User: How does a small helical binder grip a surface that mixes shallow hydrophobic patches with charged side chains and exposed backbone? The target is a glyoxalase from Alphaproteobacteria, and the binder has 93 residues.

Target sequence: MAETFLYLTLGINDVTRAARFYDAALAPLGLVRRATKDTEIGYAHPSDRRARLWITLPHDGNPATVGNGSMPALIAPSKDAVQAFHRTALLAGGTDEGAPGLRPYGPGFYAAFVRDPDGNKVSAVHEGTTDSGD

Starting binder: QRADVELTEEDVIIMLESIFRVYRYVRRHGDDDDDDDDDEEAVEEYAENVLPIFIKAGFSEEELLRALRRVATDEDQQRSMQKLLDMFRRLLQ

Computed backbone of the complex, before any changes:
């Protein structure tokens, strides 16, 4: 099946601070650094052919701002990974935006929500069974 | 702030596996440059951001070593294990 997203970019204001957060928070999800550059860092699952999540200083040189209502949802391989994501993100300087738990967005939609140090809202989601027969 | 945010041993193993994936990826896809230090620097940089989380969660060096032994199964990973332990010791001080 065709993929919808090539990648997604989140604006941040301090590459070192953002890397400290995302290196730690994304590790339980199996996402690792794919590219490290002066103004941006790209993350992906090792099986991805390219970085899928970029954190970056804005191209125009102005401070990054948060789009109200914007929130990437990252795939978690298990409920344990969702829980580890939430705990790790909080330890790494994020803030709590929703503890791990089921949500009414489909069968087995298990999610947690945090904000990174720049205020971007990010979720990790495990859908126990992705229903391929529907 | 608080030590009431806990990591389990399983959490730590998953995170250590991710550190070793960074090492393996950089080693396989690093340029044929004049210096294999790129592999070490990539692991060290990434690890410098992950290992402090274990400290904040109250993991001891012995608990980390036990987890590393479960994850580091080949000779290259075992060499990287010692570097991670050395880094963890520095962060404890």
């Amino acid at each position: 099946m065709a993929e919808t997203f090539l990648y997604l970019t989140l604006g941040i204001n301090d590459v070192t601070r953002a890397a400290r957060f995302y290196d730690a928070a994304l590790a339980p999800l199996g996402l690792v650094r794919r590219a490290t550059k002066d103004t941006e860092i790209g993350y992906a699952h090792p099986s991805d052919r390219r970085a899928r999540l970029w954190i970056t200083l804005p191209h125009d040189g102005n401070p990054a701002t948060v789009g109200n209502g914007s929130m990437p949802a990252l795939i978690a391989p298990s409920k344990d990974a969702v829980q580890a994501f939430h705990r790790t993100a909080l330890l790494a300087g994020g803030t709590d935006e929703g503890a791990p738990g089921l949500r009414p967005y489909g069968p087995g939609f298990y999610a947690a929500f945090v904000r990174d140090p720049d205020g971007n809202k990010v979720s990790a989601v495990h859908e126990g069974t992705t229903d391929s027969g529907d | 702030q608080r030590a009431d945010v806990e990591l389990t041993e399983e959490d730590v193993i998953i995170m250590l596996e991710s550190i070793f994936r960074v090492y393996r990826y950089v080693r396989r896809h690093g340029d044929d440059d004049d210096d294999d230090d790129d592999d070490e620097e990539a692991v060290e940089e990434y690890a410098e951001n992950v290992l402090p989380i274990f400290i904040k969660a109250g993991f001891s060096e012995e608990e980390l070593l036990r987890a590393l032994r479960r994850v580091a199964t080949d000779e290259d990973q075992q060499r990287s294990m010692q570097k991670l332990l050395d880094m963890f010791r520095r962060l404890l001080q």

Model: It must cover the nonpolar patches while giving nearby polar groups suitable partners. Here the binder's first helix lies across target A27, P28 and V32, its second runs from target R33 past D23 to L91, and its N-terminal loop rests against target R87 and L91. All structures and outcomes here come from computed predictions, not from experiments.

User: If I14W+E45D+I53L is made, does binding suffer?

Model: Yes, predicted binding suffers greatly. In the starting design, binder I14 rests on target P28, E45 forms a salt bridge with target R33, and I53 sits against target A24, L91 and A92. The mutant has no reliable placement, so the added bulk, shortened acid and shifted branch cannot be judged separately.

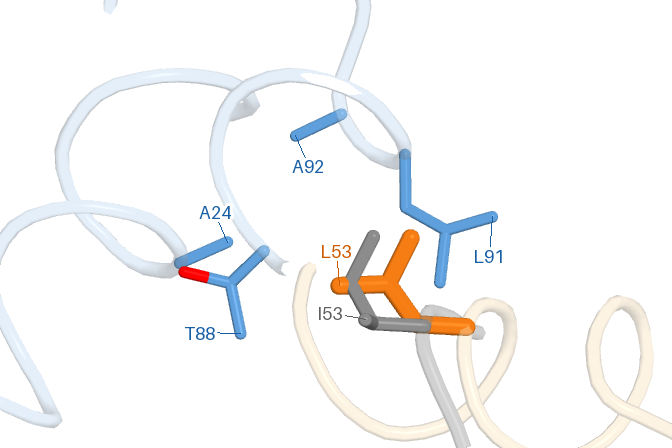
I53L near target A24, T88, L91 and A92, with the old side chain gray, the new one orange and target residues blue. The close-ups each come from a single predicted structure, whose polar contacts are dashed; the text counts only contacts that most of the models share.

User: Evaluate E10Q+N49T+I53M: better, worse or equivalent?

Model: A far worse binder, by prediction. Binder E10 has no steady partner, but N49 lies against target R20 and hydrogen-bonds to target D23. Shorter threonine may miss that bond, and methionine may fit differently from I53, but the modelled complex is too uncertain to tell.

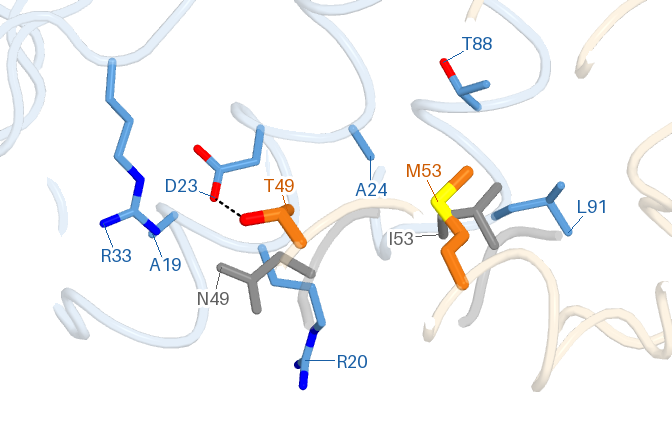
N49T and I53M with target R20, D23, A24 and L91.

User: Is binding lower or higher after E6N+L7N+E45Q?

Model: Much lower, as modelled. Binder E6 only grazes target R87, whereas L7 covers target R87 and L91. The edits make that hydrophobic contact residue polar and remove the charge facing target R33. No dependable pose emerges to show which matters.

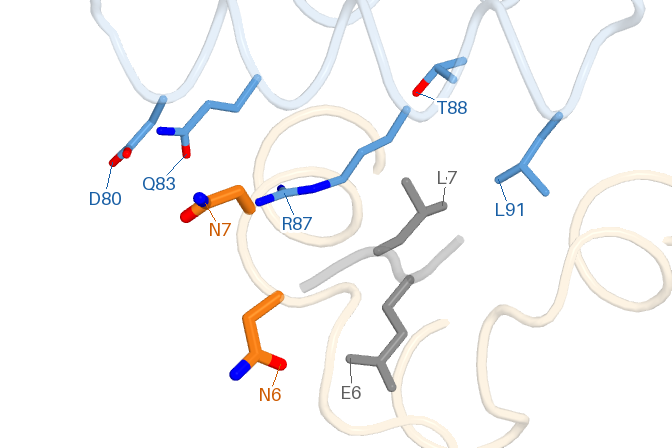
L7N and E6N, laid onto the earlier design's pose, near target R87 and L91.

User: Does E10V+E45A+A57Y hurt binding?

Model: Yes, severely, in the prediction. Binder position 10 starts without a steady contact, position 45 gives up its acid, and a large ring replaces A57, which just brushes target L91. Crowding is conceivable, but the mutant's placement is unresolved. The starting design remains the current lead.

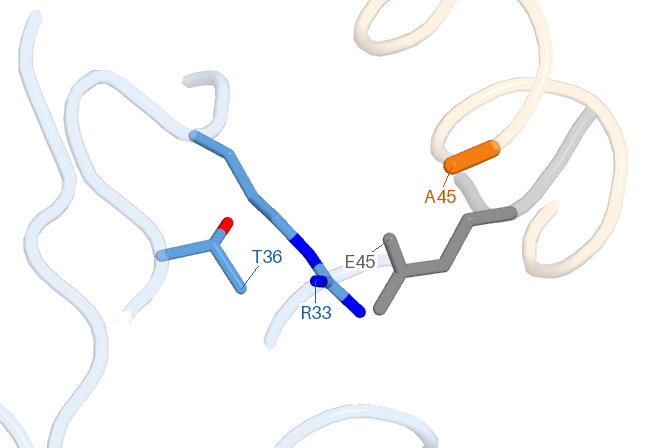
E45A with target R33 and T36.

User: How does A57G alone rate?

Model: It is a better predicted binder and becomes the current lead. Binder position 57 only skims target L91 before and after, but I53 gains contact with target T88. Removing the methyl group may let the second helix settle a little differently.

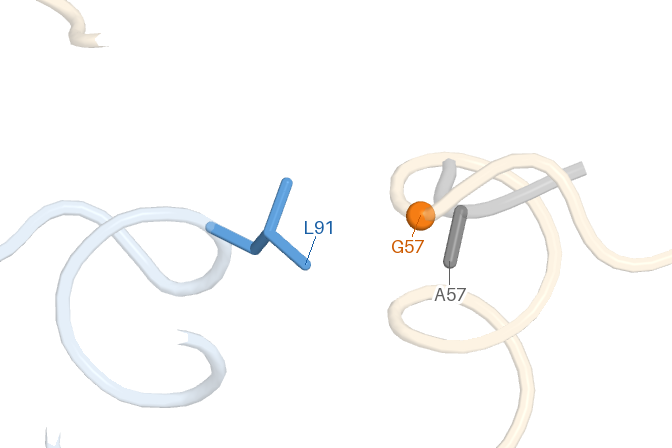
A57G beside target L91.

User: Does E10K+S18T+A42N lower or raise binding?

Model: It raises predicted binding, and all three edits join the current lead. Binder K10 forms a salt bridge with target D80, where glutamate had no steady partner. T18 keeps serine's hydrogen bond to the target A27 backbone and, now carrying a methyl, also touches target G30. N42 rests against target T36, which alanine hardly reached. Their individual shares are unknown.

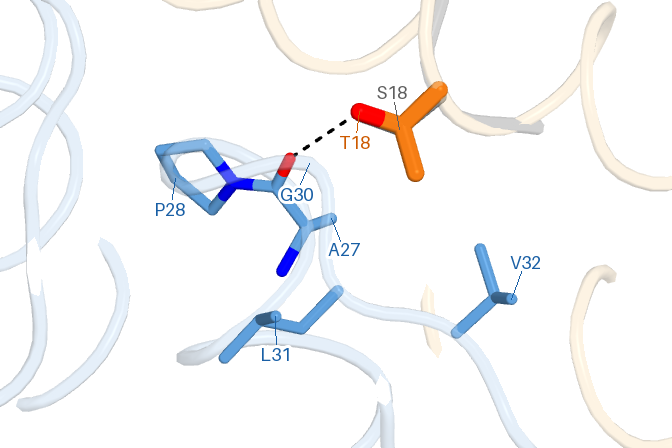
S18T with target A27, P28, G30, L31 and V32.

User: Would binding suffer with K10E+Y25K+N49G?

Model: Yes, the predicted loss is large. Binder E10 loses the bridge to target D80. K25 hydrogen-bonds to the target P46 backbone but brings positive charge near target R34, which tyrosine only grazed. G49 gives up target R20 and D23, and glycine may also loosen the helix. Binder E45 and I53 lose packing too, so the disturbance is widespread.

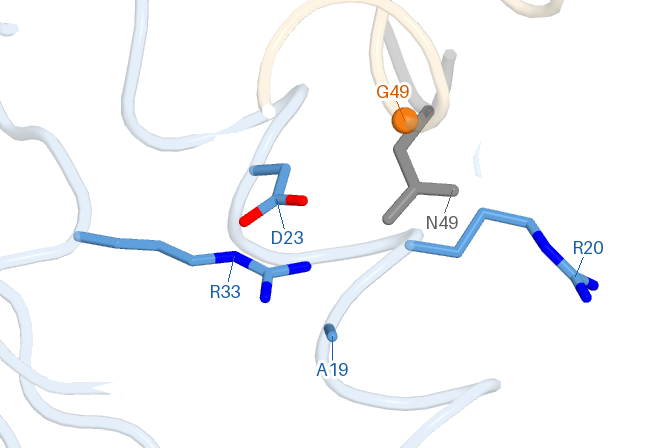
N49G with target A19, R20, D23 and R33.

User: Is R21K+D37S better, worse or equivalent?

Model: Equivalent, by prediction, so the current lead stays. Binder R21 lightly touches target G30 and P46, and lysine still brushes P46. Loop position 37 has no steady contact either way. Binder E45 loses its packing against target R33 at no evident cost.

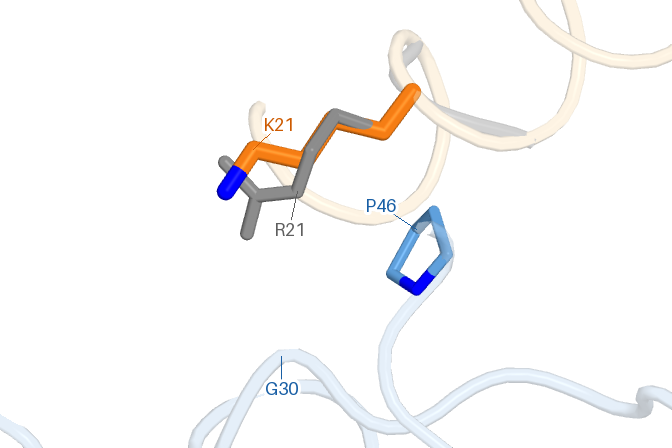
R21K near target G30 and P46.

User: Is binding lower or higher with V22N+Y46Q?

Model: Higher, as computed, and this mutant becomes the current lead. Binder Y46 simply leans on target D23, whereas Q46 lies against target D23, V32 and R33 and hydrogen-bonds to the backbone of D23, L31 and R33. An amide both donates and accepts hydrogen bonds, which plausibly suits exposed backbone.

Binder N22 keeps valine's contact with target V32 and adds target P46. Binder Y25 settles against target P46 and S47, and N42 bonds to the target R34 backbone, although E45 and I53 shed some packing. Neither edit can be credited alone.

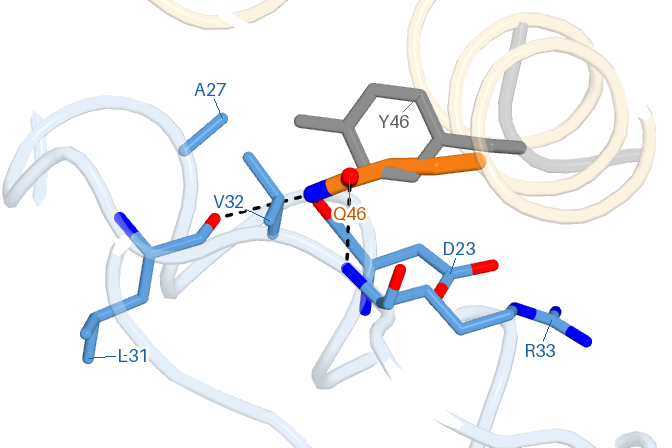
Y46Q with target D23, A27, L31, V32 and R33.

User: If R2A is made, does binding suffer?

Model: No, it is predicted to hold steady. Arginine and alanine alike only skim target L90 and L91, so the long charged side chain seems dispensable. The current lead keeps R2.

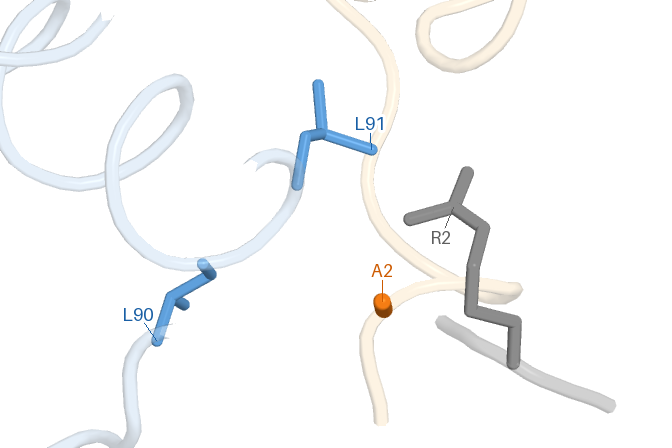
R2A near target L90 and L91, with the old binder laid onto the new pose.

User: Evaluate R2A+D38E.

Model: Equivalent in the prediction. Binder A2 stays marginal to target L90 and L91. The longer acid at the start of the binder's second helix just reaches target T36, apparently too lightly to matter.

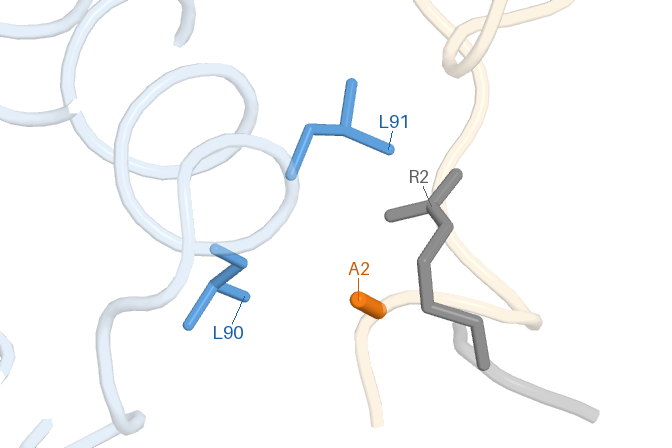
R2A beside target L90 and L91, the old binder overlaid on the new pose.

User: Does R2A+E63Q move binding down or up?

Model: Neither; predicted binding is essentially the same. Binder position 2 still grazes target L90 and L91, and position 63, in the third helix, has no steady target contact whether charged or neutral.

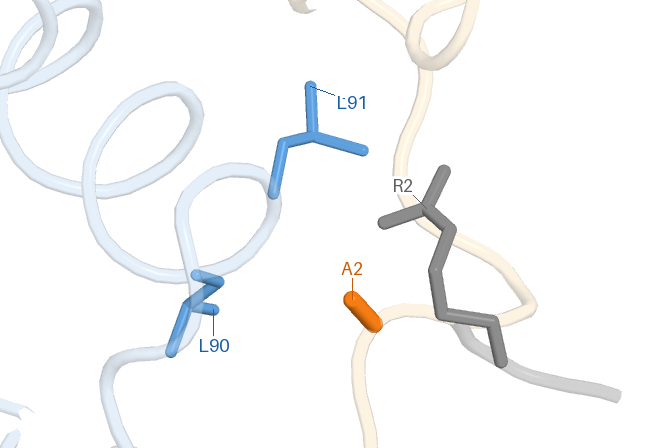
Target L90 and L91 with R2A, the old binder placed on the new pose.

User: Does I14R+M15I harm binding?

Model: No, modelled binding holds, and the current lead stands. Binder R14 keeps isoleucine's contacts with target P28 and D80, adds target A81 and hydrogen-bonds to target S78. The shorter I15 retains target A27 and P28 but loses methionine's reach to T88. Gain and loss may cancel, or both may be minor.

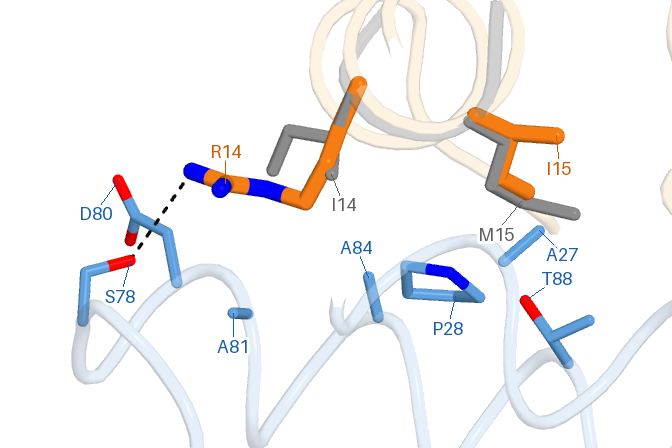
I14R and M15I with target A27, P28, S78, D80, A81 and T88.

User: Is E45V+Q46E better, worse or equivalent?

Model: Equivalent, as predicted, which the contacts don't explain. Binder V45 loses the salt bridge to target R33. E46 keeps glutamine's packing and its bond to the R33 backbone, but drops the bonds to target D23 and L31 and puts negative charge near D23. Binder N42 also loses its hold on target R33, R34 and T36. Neither edit is kept.

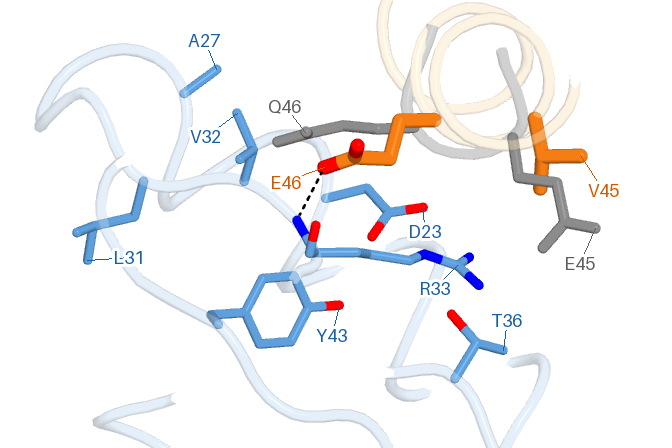
Q46E and E45V with target D23, L31, V32, R33 and T36.

User: Is binding lower or higher after A3E+K10E?

Model: Neither, according to the prediction. Binder position 3 has no steady contact before or after, while E10 loses the bridge to target D80. That bridge therefore looks optional in the current lead, which suggests the large drop with K10E+Y25K+N49G owes more to its other edits.

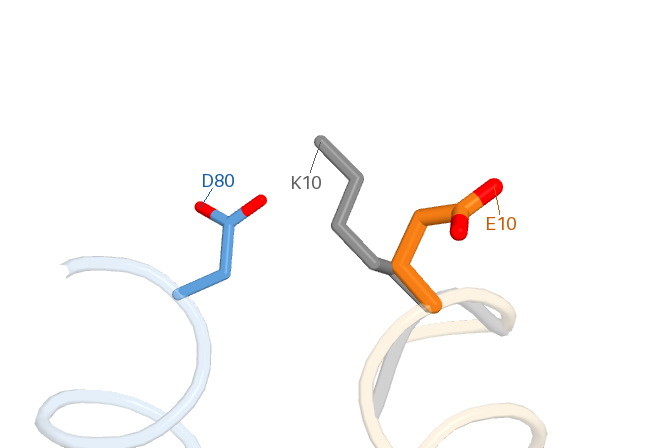
K10E beside target D80.

User: Would K10H+E45A weaken binding?

Model: No, it is expected to hold steady. Binder H10 swaps the salt bridge to target D80 for a hydrogen bond, and A45 rests against target R33 without pairing charges. Neither bridge appears essential here, though removing them brings no gain.

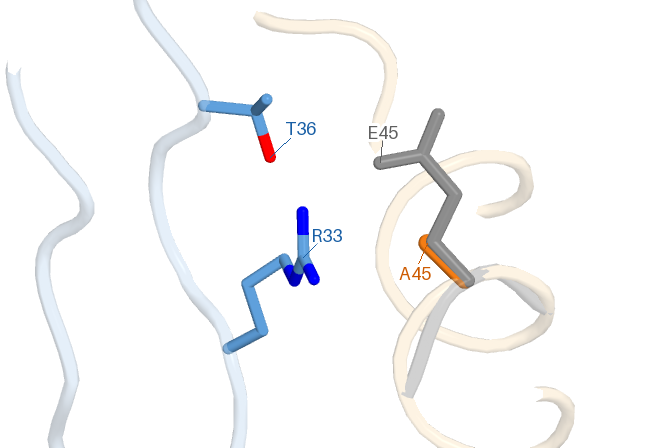
E45A near target R33 and T36.

User: How does R2A+R21A+H29N compare?

Model: It is an equivalent binder, as computed. Binder A2 now sits against target L91, positions 21 and 29 have no steady contact before or after, and N22 slips off target P46. These look like small shifts at the rim, and the current lead is unchanged.

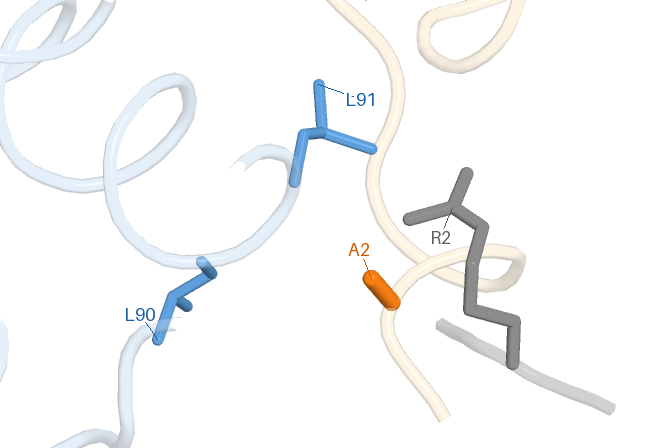
R2A by target L90 and L91, with the old binder superimposed on the new pose.

User: Does M15L+D34E+N49A lower or raise binding?

Model: It lowers predicted binding, so the edits are dropped. Binder L15 keeps target A27 and P28 but loses T88, and loop position 34 has no steady contact either way. A49 still touches target D23 but loses the hydrogen bond and the contact with R20. Elsewhere, binder E45 regains packing against target R33 and N22 leaves target P46. Since I14R+M15I tolerates losing T88, N49A is the likelier cause, though it is not isolated.

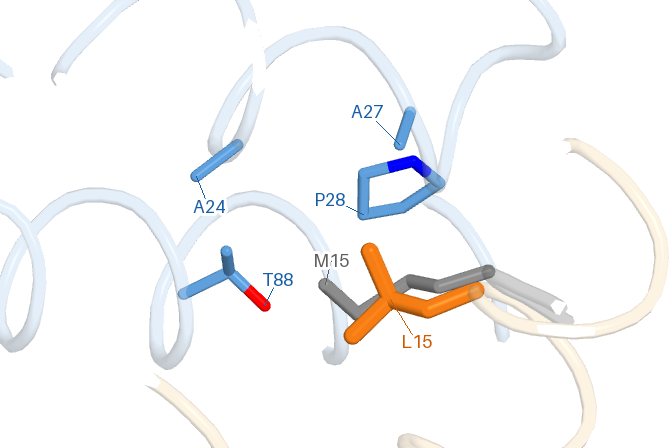
M15L with target A24, A27, P28 and T88.

User: Which design is best overall, and what does this target want?

Model: The best carries E10K+S18T+V22N+A42N+Y46Q+A57G. It is predicted to bind far better than the start, with a confidently modelled interface.

Final binder: QRADVELTEKDVIIMLETIFRNYRYVRRHGDDDDDDDDDEENVEEQAENVLPIFIKGGFSEEELLRALRRVATDEDQQRSMQKLLDMFRRLLQ

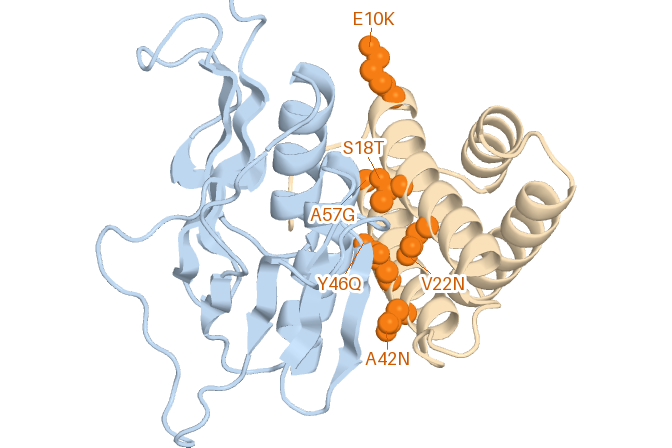
The whole final complex, with the target pale blue, the binder pale orange and side chains that differ from the start as orange spheres.

The predictions favor nonpolar cover from binder V5, L7 and I53 around target L91, and from M15 over target A27 and P28, with binder D11 pairing with target R87. Binder position 14 accepts isoleucine or, alongside M15I, arginine. Glycine is favored at position 57, the only gain traced to a single edit.

Along the target's exposed backbone and strand, they favor neutral hydrogen-bonding side chains: binder T18 at target A27, Q46 at D23, L31 and R33, and N42 at R34 and T36, with N22 and Y25 against target P46. These gains come in groups, and some of the bonds can be lost without a predicted cost. The salt bridges from binder K10 and E45 also appear optional in the final design, and positions 2, 3, 21, 29, 37, 38 and 63 tolerate the edits tried.

The predictions argue most consistently against replacing binder N49, which bonds to target D23: every mutant lacking it fares worse, though each carries other edits. More tentatively, they disfavor a polar residue at binder position 7, large rings at 14 or 57, and a positive charge at 25 beside target R34.